# Substitutions in a nanobody designed against CbiX

The starting design is a 113-residue nanobody modelled against the cobalamin biosynthesis protein CbiX from an unclassified Candidatus Omnitrophota organism. All structures and binding effects here are computed, and none is a laboratory measurement.

Target sequence: MKHFLVVSHGSRSPKTKQEMTALVAKLKEKVRSGQVSYAFLEIESPSIPQAVDNSVKEGAAEIVLVLNFLNPGRHVDEDVPRIVQEAQKKYPKVSFRITQPVGQHSKIVDLFLDMM

Starting nanobody: DVQLQASGGGSVQAGGSLRLSCVASQNISNFYLMGWYRQVPGSQRERVALIYQEGSSYAGSVEGRFTISRDNAKNSIYLQMNNLKPEDSAVYYCRAMNKNDYWGQGTQVTVSS

Predicted complex (target, then binder):
């Protein structure tokens, strides 16, 4: 029904996917309903289009892109929304949503304070 | 077919405030992204503030001074601009994106020393 895609930039380091796998596993333990997976904007698989295709095959009616970025910028402001536009054309009946980057969430200051 | 009408620009002295408005010709609740960009002659448009269905983001140069907000009932977004500086002088454009990408006509903001 509802699928959450945690979106990251991607890197050439295999540690990036390991970190995302661990984060997604922790999110799955805490989410009350819906599916959680990850996607990468560039370099690594699954790409955002691939993750969307997989979510739709699994019966997603709503897909929420949760942006694992600290800062806004061209990727957050342009690249991700453009990819979502193309996905919406491919799946007209699916509802797509995009969150703010996690670094822009109001709790980010509390997180930094907890680490200090 | 969406029309965006930006307004609220003007001239103000440094330290002053302005509030920009952008009214859409249709329901705004299903846009992935709306926001404000600005442009000075000879430069590319730059992001000022964006609003998502949940949450917002700001350019570093305006964070703490500008606040973006949305009123779905009025099909509008707003940009509250406080503590204005001369470098904030620009034409401000509103943007809305769903399956299509829409831009409003600009509104001029001029901040004098």
């Amino acid at each position: 029904m509802k699928h959450f895609l945690v979106v990251s930039h991607g890197s050439r380091s295999p540690k990036t996917k390991q970190e995302m796998t661990a984060l997604v596993a922790k999110l799955k333990e805490k989410v009350r309903s819906g599916q959680v997976s990850y996607a990468f904007l560039e370099i690594e698989s699954p790409s955002i289009p691939q993750a969307v295709d997989n979510s739709v095959k699994e019966g997603a009616a709503e897909i929420v892109l949760v942006l694992n970025f600290l800062n806004p910028g061209r990727h957050v402001d342009e690249d991700v929304p453009r990819i979502v536009q193309e996905a919406q054309k491919k799946y007209p009946k699916v509802s797509f949503r995009i969150t703010q980057p996690v670094g822009q969430h109001s709790k980010i200051v509390d997180l930094f304070l907890d680490m200090m | 077919d969406v029309q965006l009408q930006a307004s609220g620009g003007g001239s103000v002295q440094a330290g002053g405030s302005l509030r920009l408005s952008c009214v859409a010709s249709q329901n705004i609740s299903n846009f992935y992204l709306m926001g404000w960009y600005r442009q000075v002659p000879g430069s590319q448009r730059e992001r000022v503030a964006l609003i998502y269905q949940e949450g917002s983001s700001y350019a570093g140069s305006v964070e703490g001074r500008f606040t973006i907000s949305r009123d779905n009932a009025k099909n509008s977004i707003y940009l509250q601009m406080n503590n204005l500086k001369p470098e904030d002088s620009a034409v401000y454009y509103c943007r809305a994106m769903n399956k299509n990408d829409y831009w409003g006509q600009g509104t001029q903001v001029t901040v004098s020393s």

Numbering runs sequentially along each chain, with no antibody scheme applied.

The nanobody lies across a helix and a neighbouring strand. Its CDR1 residue Tyr32 touches both, while CDR3 follows the helix around target Gln85. CDR2 meets target Arg97 on the strand and the loop from Thr99 to Pro101, and the binder's framework Arg47 forms a salt bridge with target Asp77.

Each mutant is built on the baseline, meaning the best design so far.

## Y52T and S57T

This CDR2 mutant's predicted affinity is far lower than the baseline's. Binder Tyr52 normally rests against target Val76, Thr99, Gln100 and Pro101, and binder Ser57 against target Pro72. The mutant has no reliable placement. Losing the ring is a plausible cause, but the two substitutions cannot be separated.

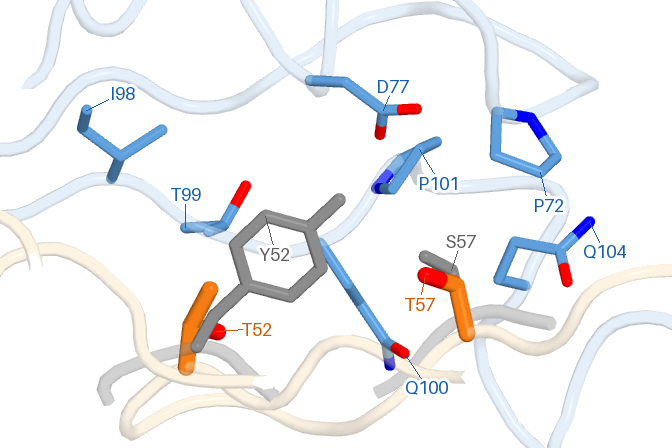
Y52T and S57T near target Pro72 and Ile98 to Pro101, with old side chains gray, new ones orange and target residues blue. The close-ups each come from a single predicted structure, whose polar contacts are dashed; only those that persist from model to model count as bonds in the text.

## N100E

With N100E in CDR3, the modelled interaction keeps about the baseline's strength. Binder Asn100 has a backbone hydrogen bond to target Gln85, whereas glutamate only grazes that residue. The bond appears dispensable, and the baseline stays.

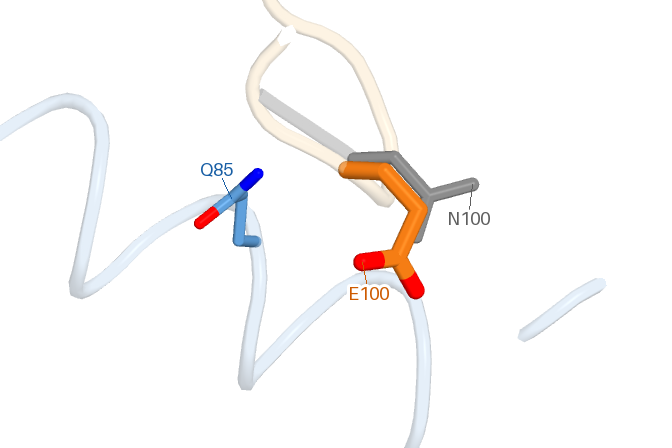
N100E beside target Gln85.

## Y32S and D101W

For this mutant, the interface is predicted to bind far worse. Binder Tyr32 covers target Val84, Gln85, Phe96 and Ile98, while CDR3's Asp101 only brushes target Arg82 and Gln85. Serine could leave a hydrophobic patch uncovered, or tryptophan could crowd the helix. With no dependable model of the complex, either remains possible.

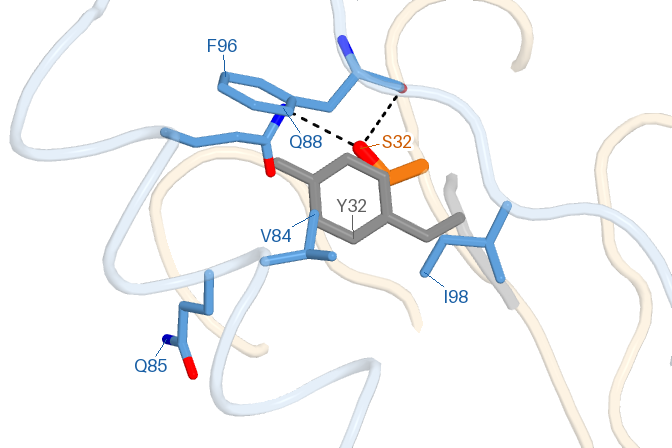
Y32S with target Val84, Gln85, Gln88, Phe96 and Ile98.

## G55N

Judged against the baseline, G55N confers greatly diminished predicted binding. Binder Gly55 in CDR2 hardly reaches target Gln100, and the mutant finds no convincing position. Glycine allows backbone angles that other residues resist, so it may be needed to shape the loop.

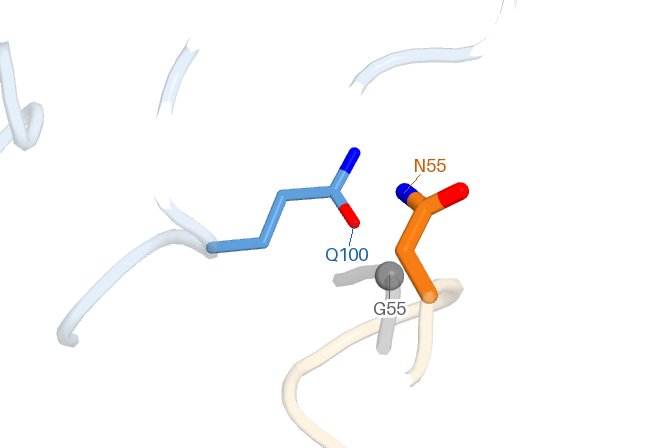
G55N beside target Gln100.

## Y32F

The computed affinity of Y32F is far higher than the baseline's. Removing the hydroxyl costs a hydrogen bond to target Gln88, but the ring keeps its packing partners and adds target Pro81. Binder Tyr52 also reaches target Ile98, and binder Lys99 reaches target Lys89, although binder Asn98 loses its backbone bond to target Gln85.

The likely explanation is that a purely nonpolar ring settles better into this largely hydrophobic patch between helix and strand. Y32F becomes the baseline.

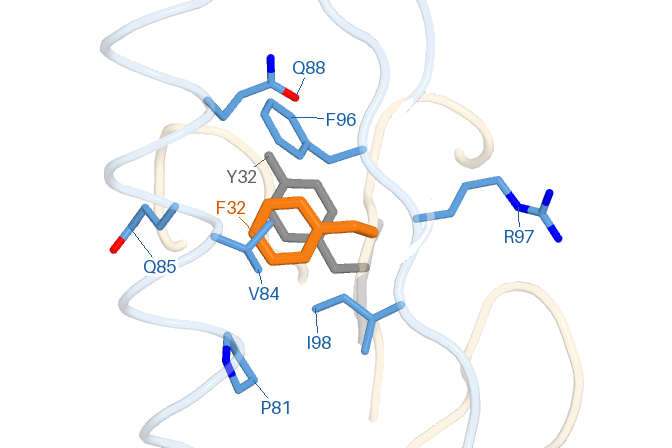
Y32F among target Pro81, Val84, Gln85, Gln88, Phe96 and Ile98.

## M97Y

The M97Y interaction loses a great deal of predicted strength. Binder Met97 in CDR3 lies along target Pro81, Arg82 and Gln85, and the tyrosine mutant cannot be placed reliably. A flexible chain probably follows this helix surface better than a broad, rigid ring.

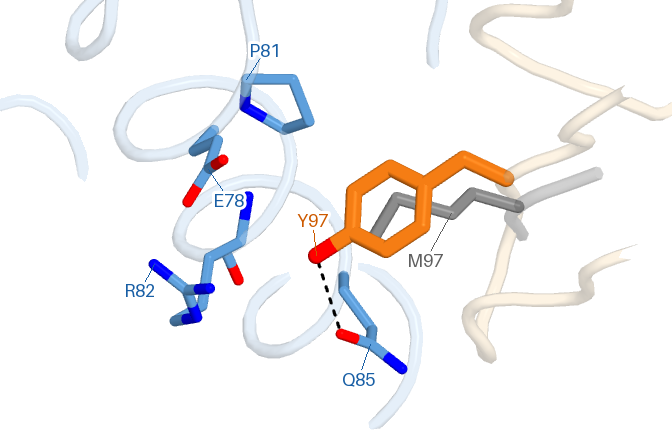
M97Y near target Glu78, Pro81, Arg82 and Gln85.

## G55K

With G55K, the interface is expected to bind far worse. As with asparagine, no trustworthy arrangement replaces the binder glycine's faint contact with target Gln100. Such different side chains giving the same result suggests that losing glycine is the problem.

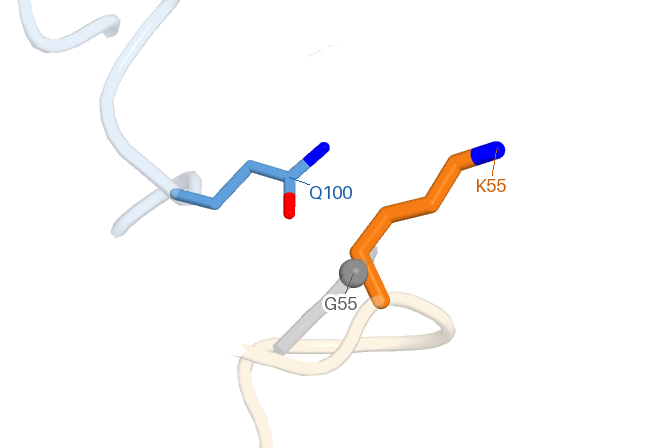
G55K beside target Gln100.

## F32Y and Y52F

Together, F32Y and Y52F confer diminished binding in the prediction. Binder Tyr32 recovers its hydrogen bond to target Gln88 but leaves Pro81, and binder Phe52 loses target Pro101. The reversal at position 32 probably contributes, given the Y32F result, but this pair does not isolate Y52F. Phe32 and Tyr52 stay.

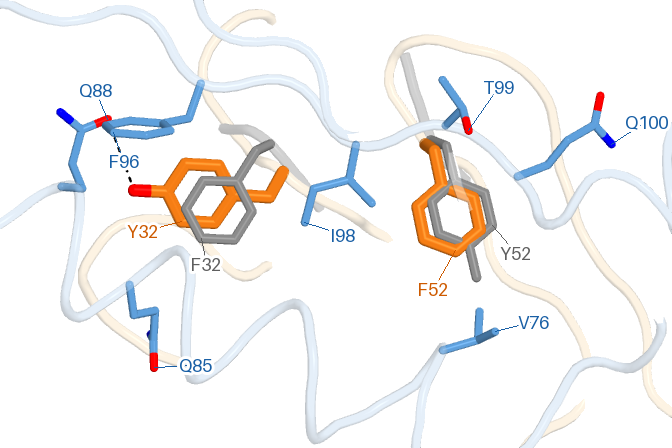
F32Y and Y52F near target Gln85, Gln88, Phe96 and Ile98 to Gln100.

## Y52P

The modelled affinity of Y52P falls far below the baseline's. Binder Tyr52 spans target Ile98 through Pro101, whereas proline scarcely touches Ile98. The salt bridge from binder Arg95 to target Glu78 also goes, and new hydrogen bonds from binder Ser56 and Ser57 evidently do not compensate. Proline lacks the ring's reach and may distort CDR2.

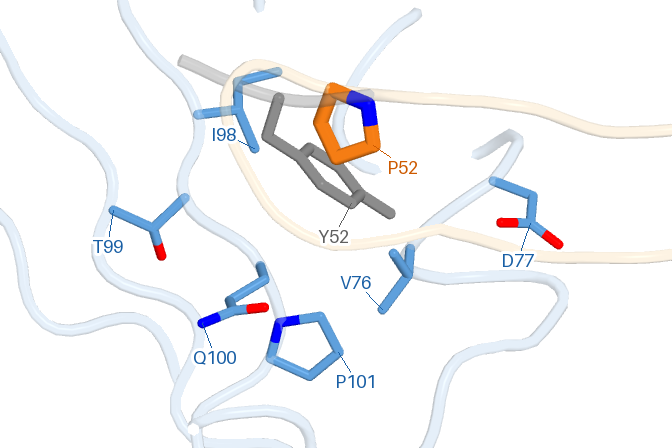
Y52P near target Val76, Asp77 and Ile98 to Pro101.

## K99Q

The K99Q interaction is predicted to keep roughly the baseline's strength. Both residues at this CDR3 position make a backbone hydrogen bond to target Gln85 and lean on target Gln88 and Lys89. The positive charge seems to matter little, and lysine stays.

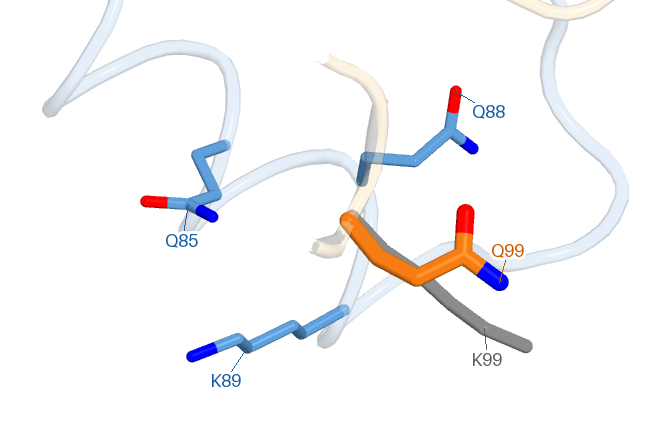
K99Q with target Gln85, Gln88 and Lys89.

## L33F

For L33F in CDR1, the computed interface binds about the same. Either side chain contacts target Pro81. Nearby gains and losses may cancel, with binder Phe32, for example, trading target Pro81 for Gln88. Leucine is retained.

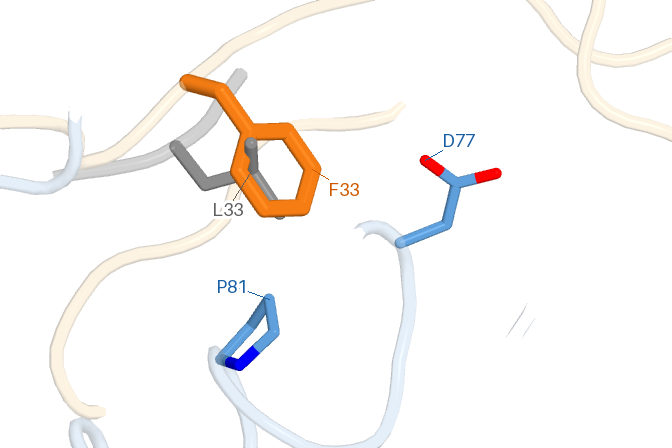
L33F near target Asp77 and Pro81.

## G55A

Against the baseline, G55A confers sharply diminished predicted binding. Alanine does press against target Gln100, but binder Tyr52 loses target Thr99, binder Ser57 loses target Pro72, and the binder's Arg95 loses its salt bridge to target Glu78. Even a methyl group appears to disturb how CDR2 sits.

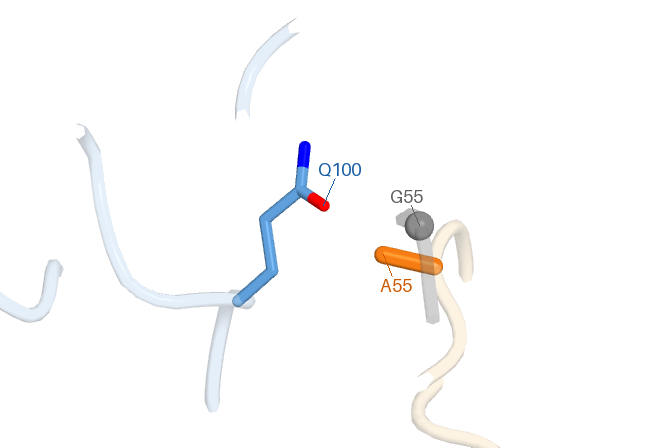
G55A beside target Gln100.

## S57N and K99S

This mutant's predicted affinity is higher than the baseline's. Binder Asn57 still meets target Pro72, and binder Ser99 keeps lysine's contacts with target Gln85, Gln88 and Lys89. The salt bridge from binder Arg95 to target Glu78 disappears, so the contacts do not explain the gain. Neither substitution can be credited alone, and both enter the baseline.

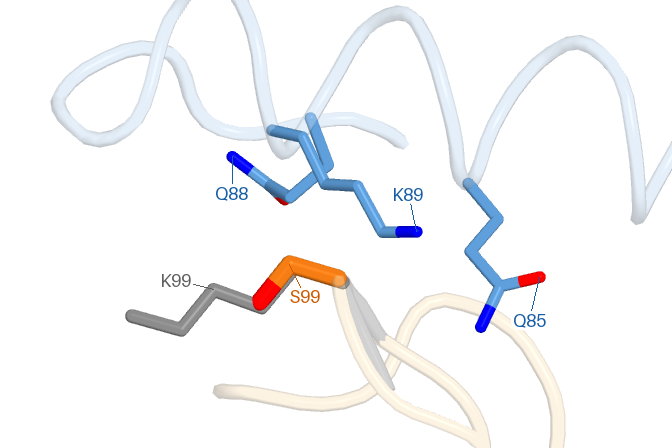
K99S with target Gln85, Gln88 and Lys89.

## Q53Y

With Q53Y in CDR2, the modelled interaction holds about the same strength. Tyrosine keeps glutamine's contact with target Arg97, reaches target Val64 and adds a backbone-to-backbone hydrogen bond with target Ile98. The extra contacts bring no clear benefit, so glutamine stays.

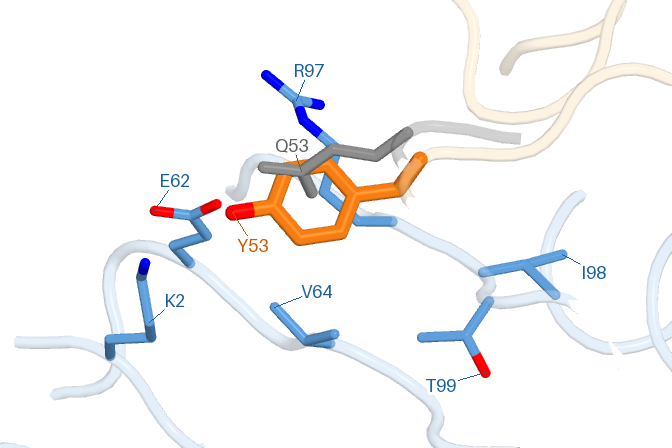
Q53Y near target Val64, Arg97 and Ile98.

## R95Y

For R95Y in CDR3, the interface is predicted to bind far worse. Binder Arg95 sits near the like-charged target Arg82, which tyrosine only skims. Despite removing that apparent repulsion, the mutant loses contacts from binder Phe32 to target Pro81 and from binder Tyr52 to target Thr99. Hydrogen bonding to target Gln85 also shifts from binder Ser99 to Asn98 and Asp101. Arginine may help position the binding loops.

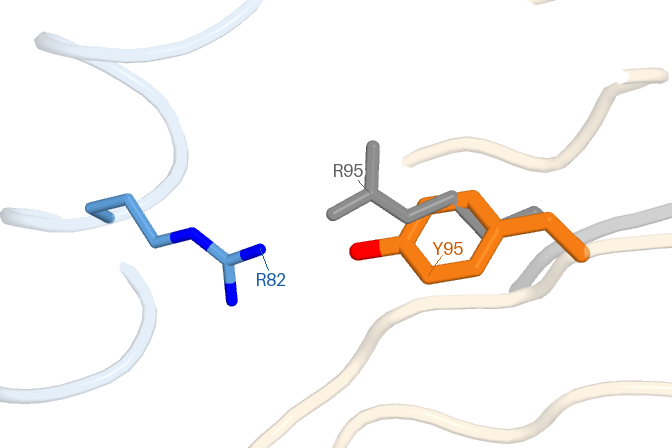
R95Y beside target Arg82.

## Y52F

On its own, Y52F confers diminished predicted binding relative to the baseline. Binder Tyr52 lies against target Ile98, Thr99 and Gln100, while phenylalanine keeps only Ile98. The hydroxyl may help seat the ring along this more polar loop, although no specific hydrogen bond accounts for it.

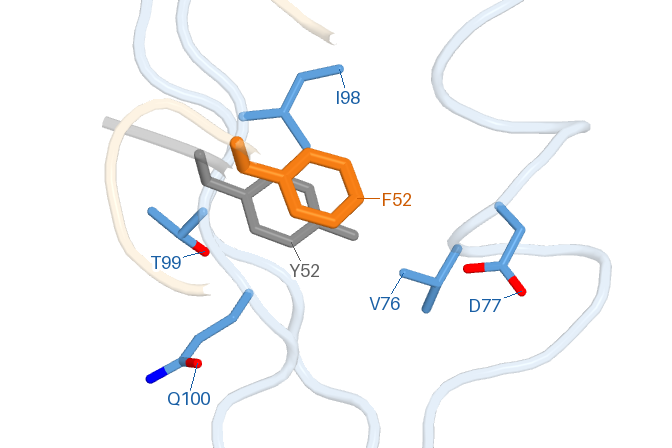
Y52F near target Val76, Asp77 and Ile98 to Gln100.

## E54F and S99A

The expected affinity of this mutant is far lower than the baseline's. Binder Glu54 only brushes target Thr99 and Gln100, and phenylalanine there makes a backbone-to-backbone hydrogen bond with Gln100. Binder Ala99 preserves serine's contacts. Nothing in these contacts explains the drop or shows which substitution causes it.

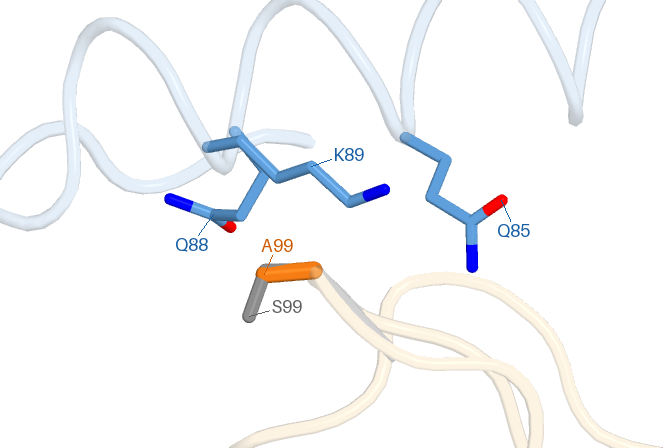
S99A with target Gln85, Gln88 and Lys89.

## N100G

With N100G, the predicted interaction gains strength over the baseline. Both asparagine and glycine barely reach target Gln85, so direct contact offers no explanation. Since glutamate was neutral here earlier, glycine's backbone freedom may be what helps CDR3 settle. N100G is carried forward.

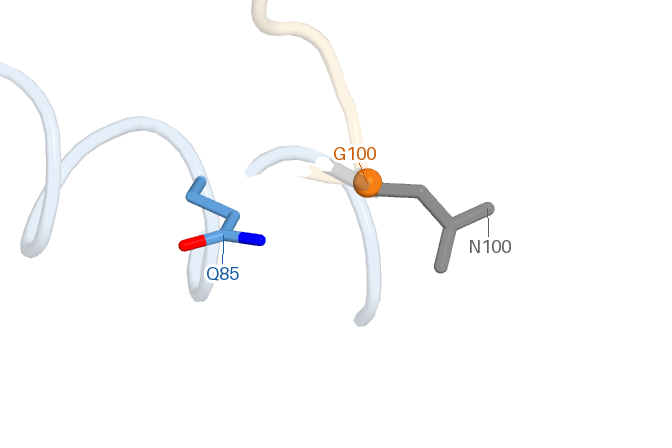
N100G beside target Gln85.

## The resulting design

The best design carries Y32F, S57N, K99S and N100G. It is predicted to bind far better than the starting nanobody, with a confidently modelled interface.

Final nanobody: DVQLQASGGGSVQAGGSLRLSCVASQNISNFFLMGWYRQVPGSQRERVALIYQEGSNYAGSVEGRFTISRDNAKNSIYLQMNNLKPEDSAVYYCRAMNSGDYWGQGTQVTVSS

In this model, binder Asn57 also hydrogen-bonds to target Asp77, and binder Asp101 forms a salt bridge with target Arg82.

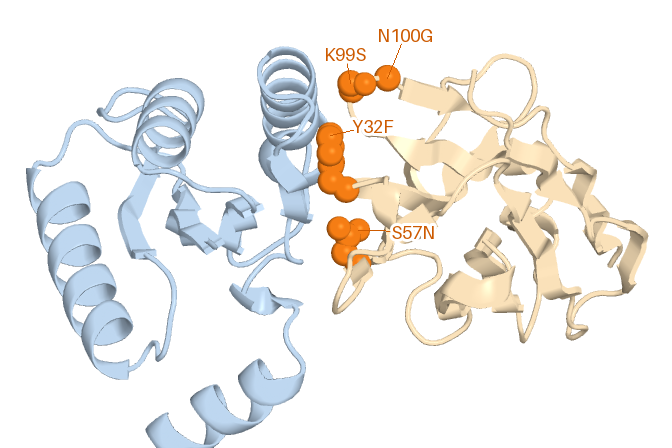
The final complex, with the target pale blue, the binder pale orange and side chains that differ from the start as orange spheres.

## What this target wants from a binder

The predictions favor two different aromatic anchors. Binder position 32 does best with a nonpolar phenylalanine over target Pro81, Val84, Phe96 and Ile98, even at the cost of a hydrogen bond. Position 52 does best with tyrosine along target Ile98 to Pro101, and both phenylalanine and proline fare worse there.

Around those anchors, the models favor keeping the binder's Gly55, flexible Met97 and charged Arg95. They also favor Gly100 and, as a pair, Asn57 with Ser99. The binder's Arg47 retains its salt bridge to target Asp77, though its contribution is untested.

The changes to avoid are a side chain at binder position 55 and tyrosine at 95 or 97. Larger rings at 33 and 53 are tolerated but bring no predicted gain, so extra contact alone is a poor guide on this surface.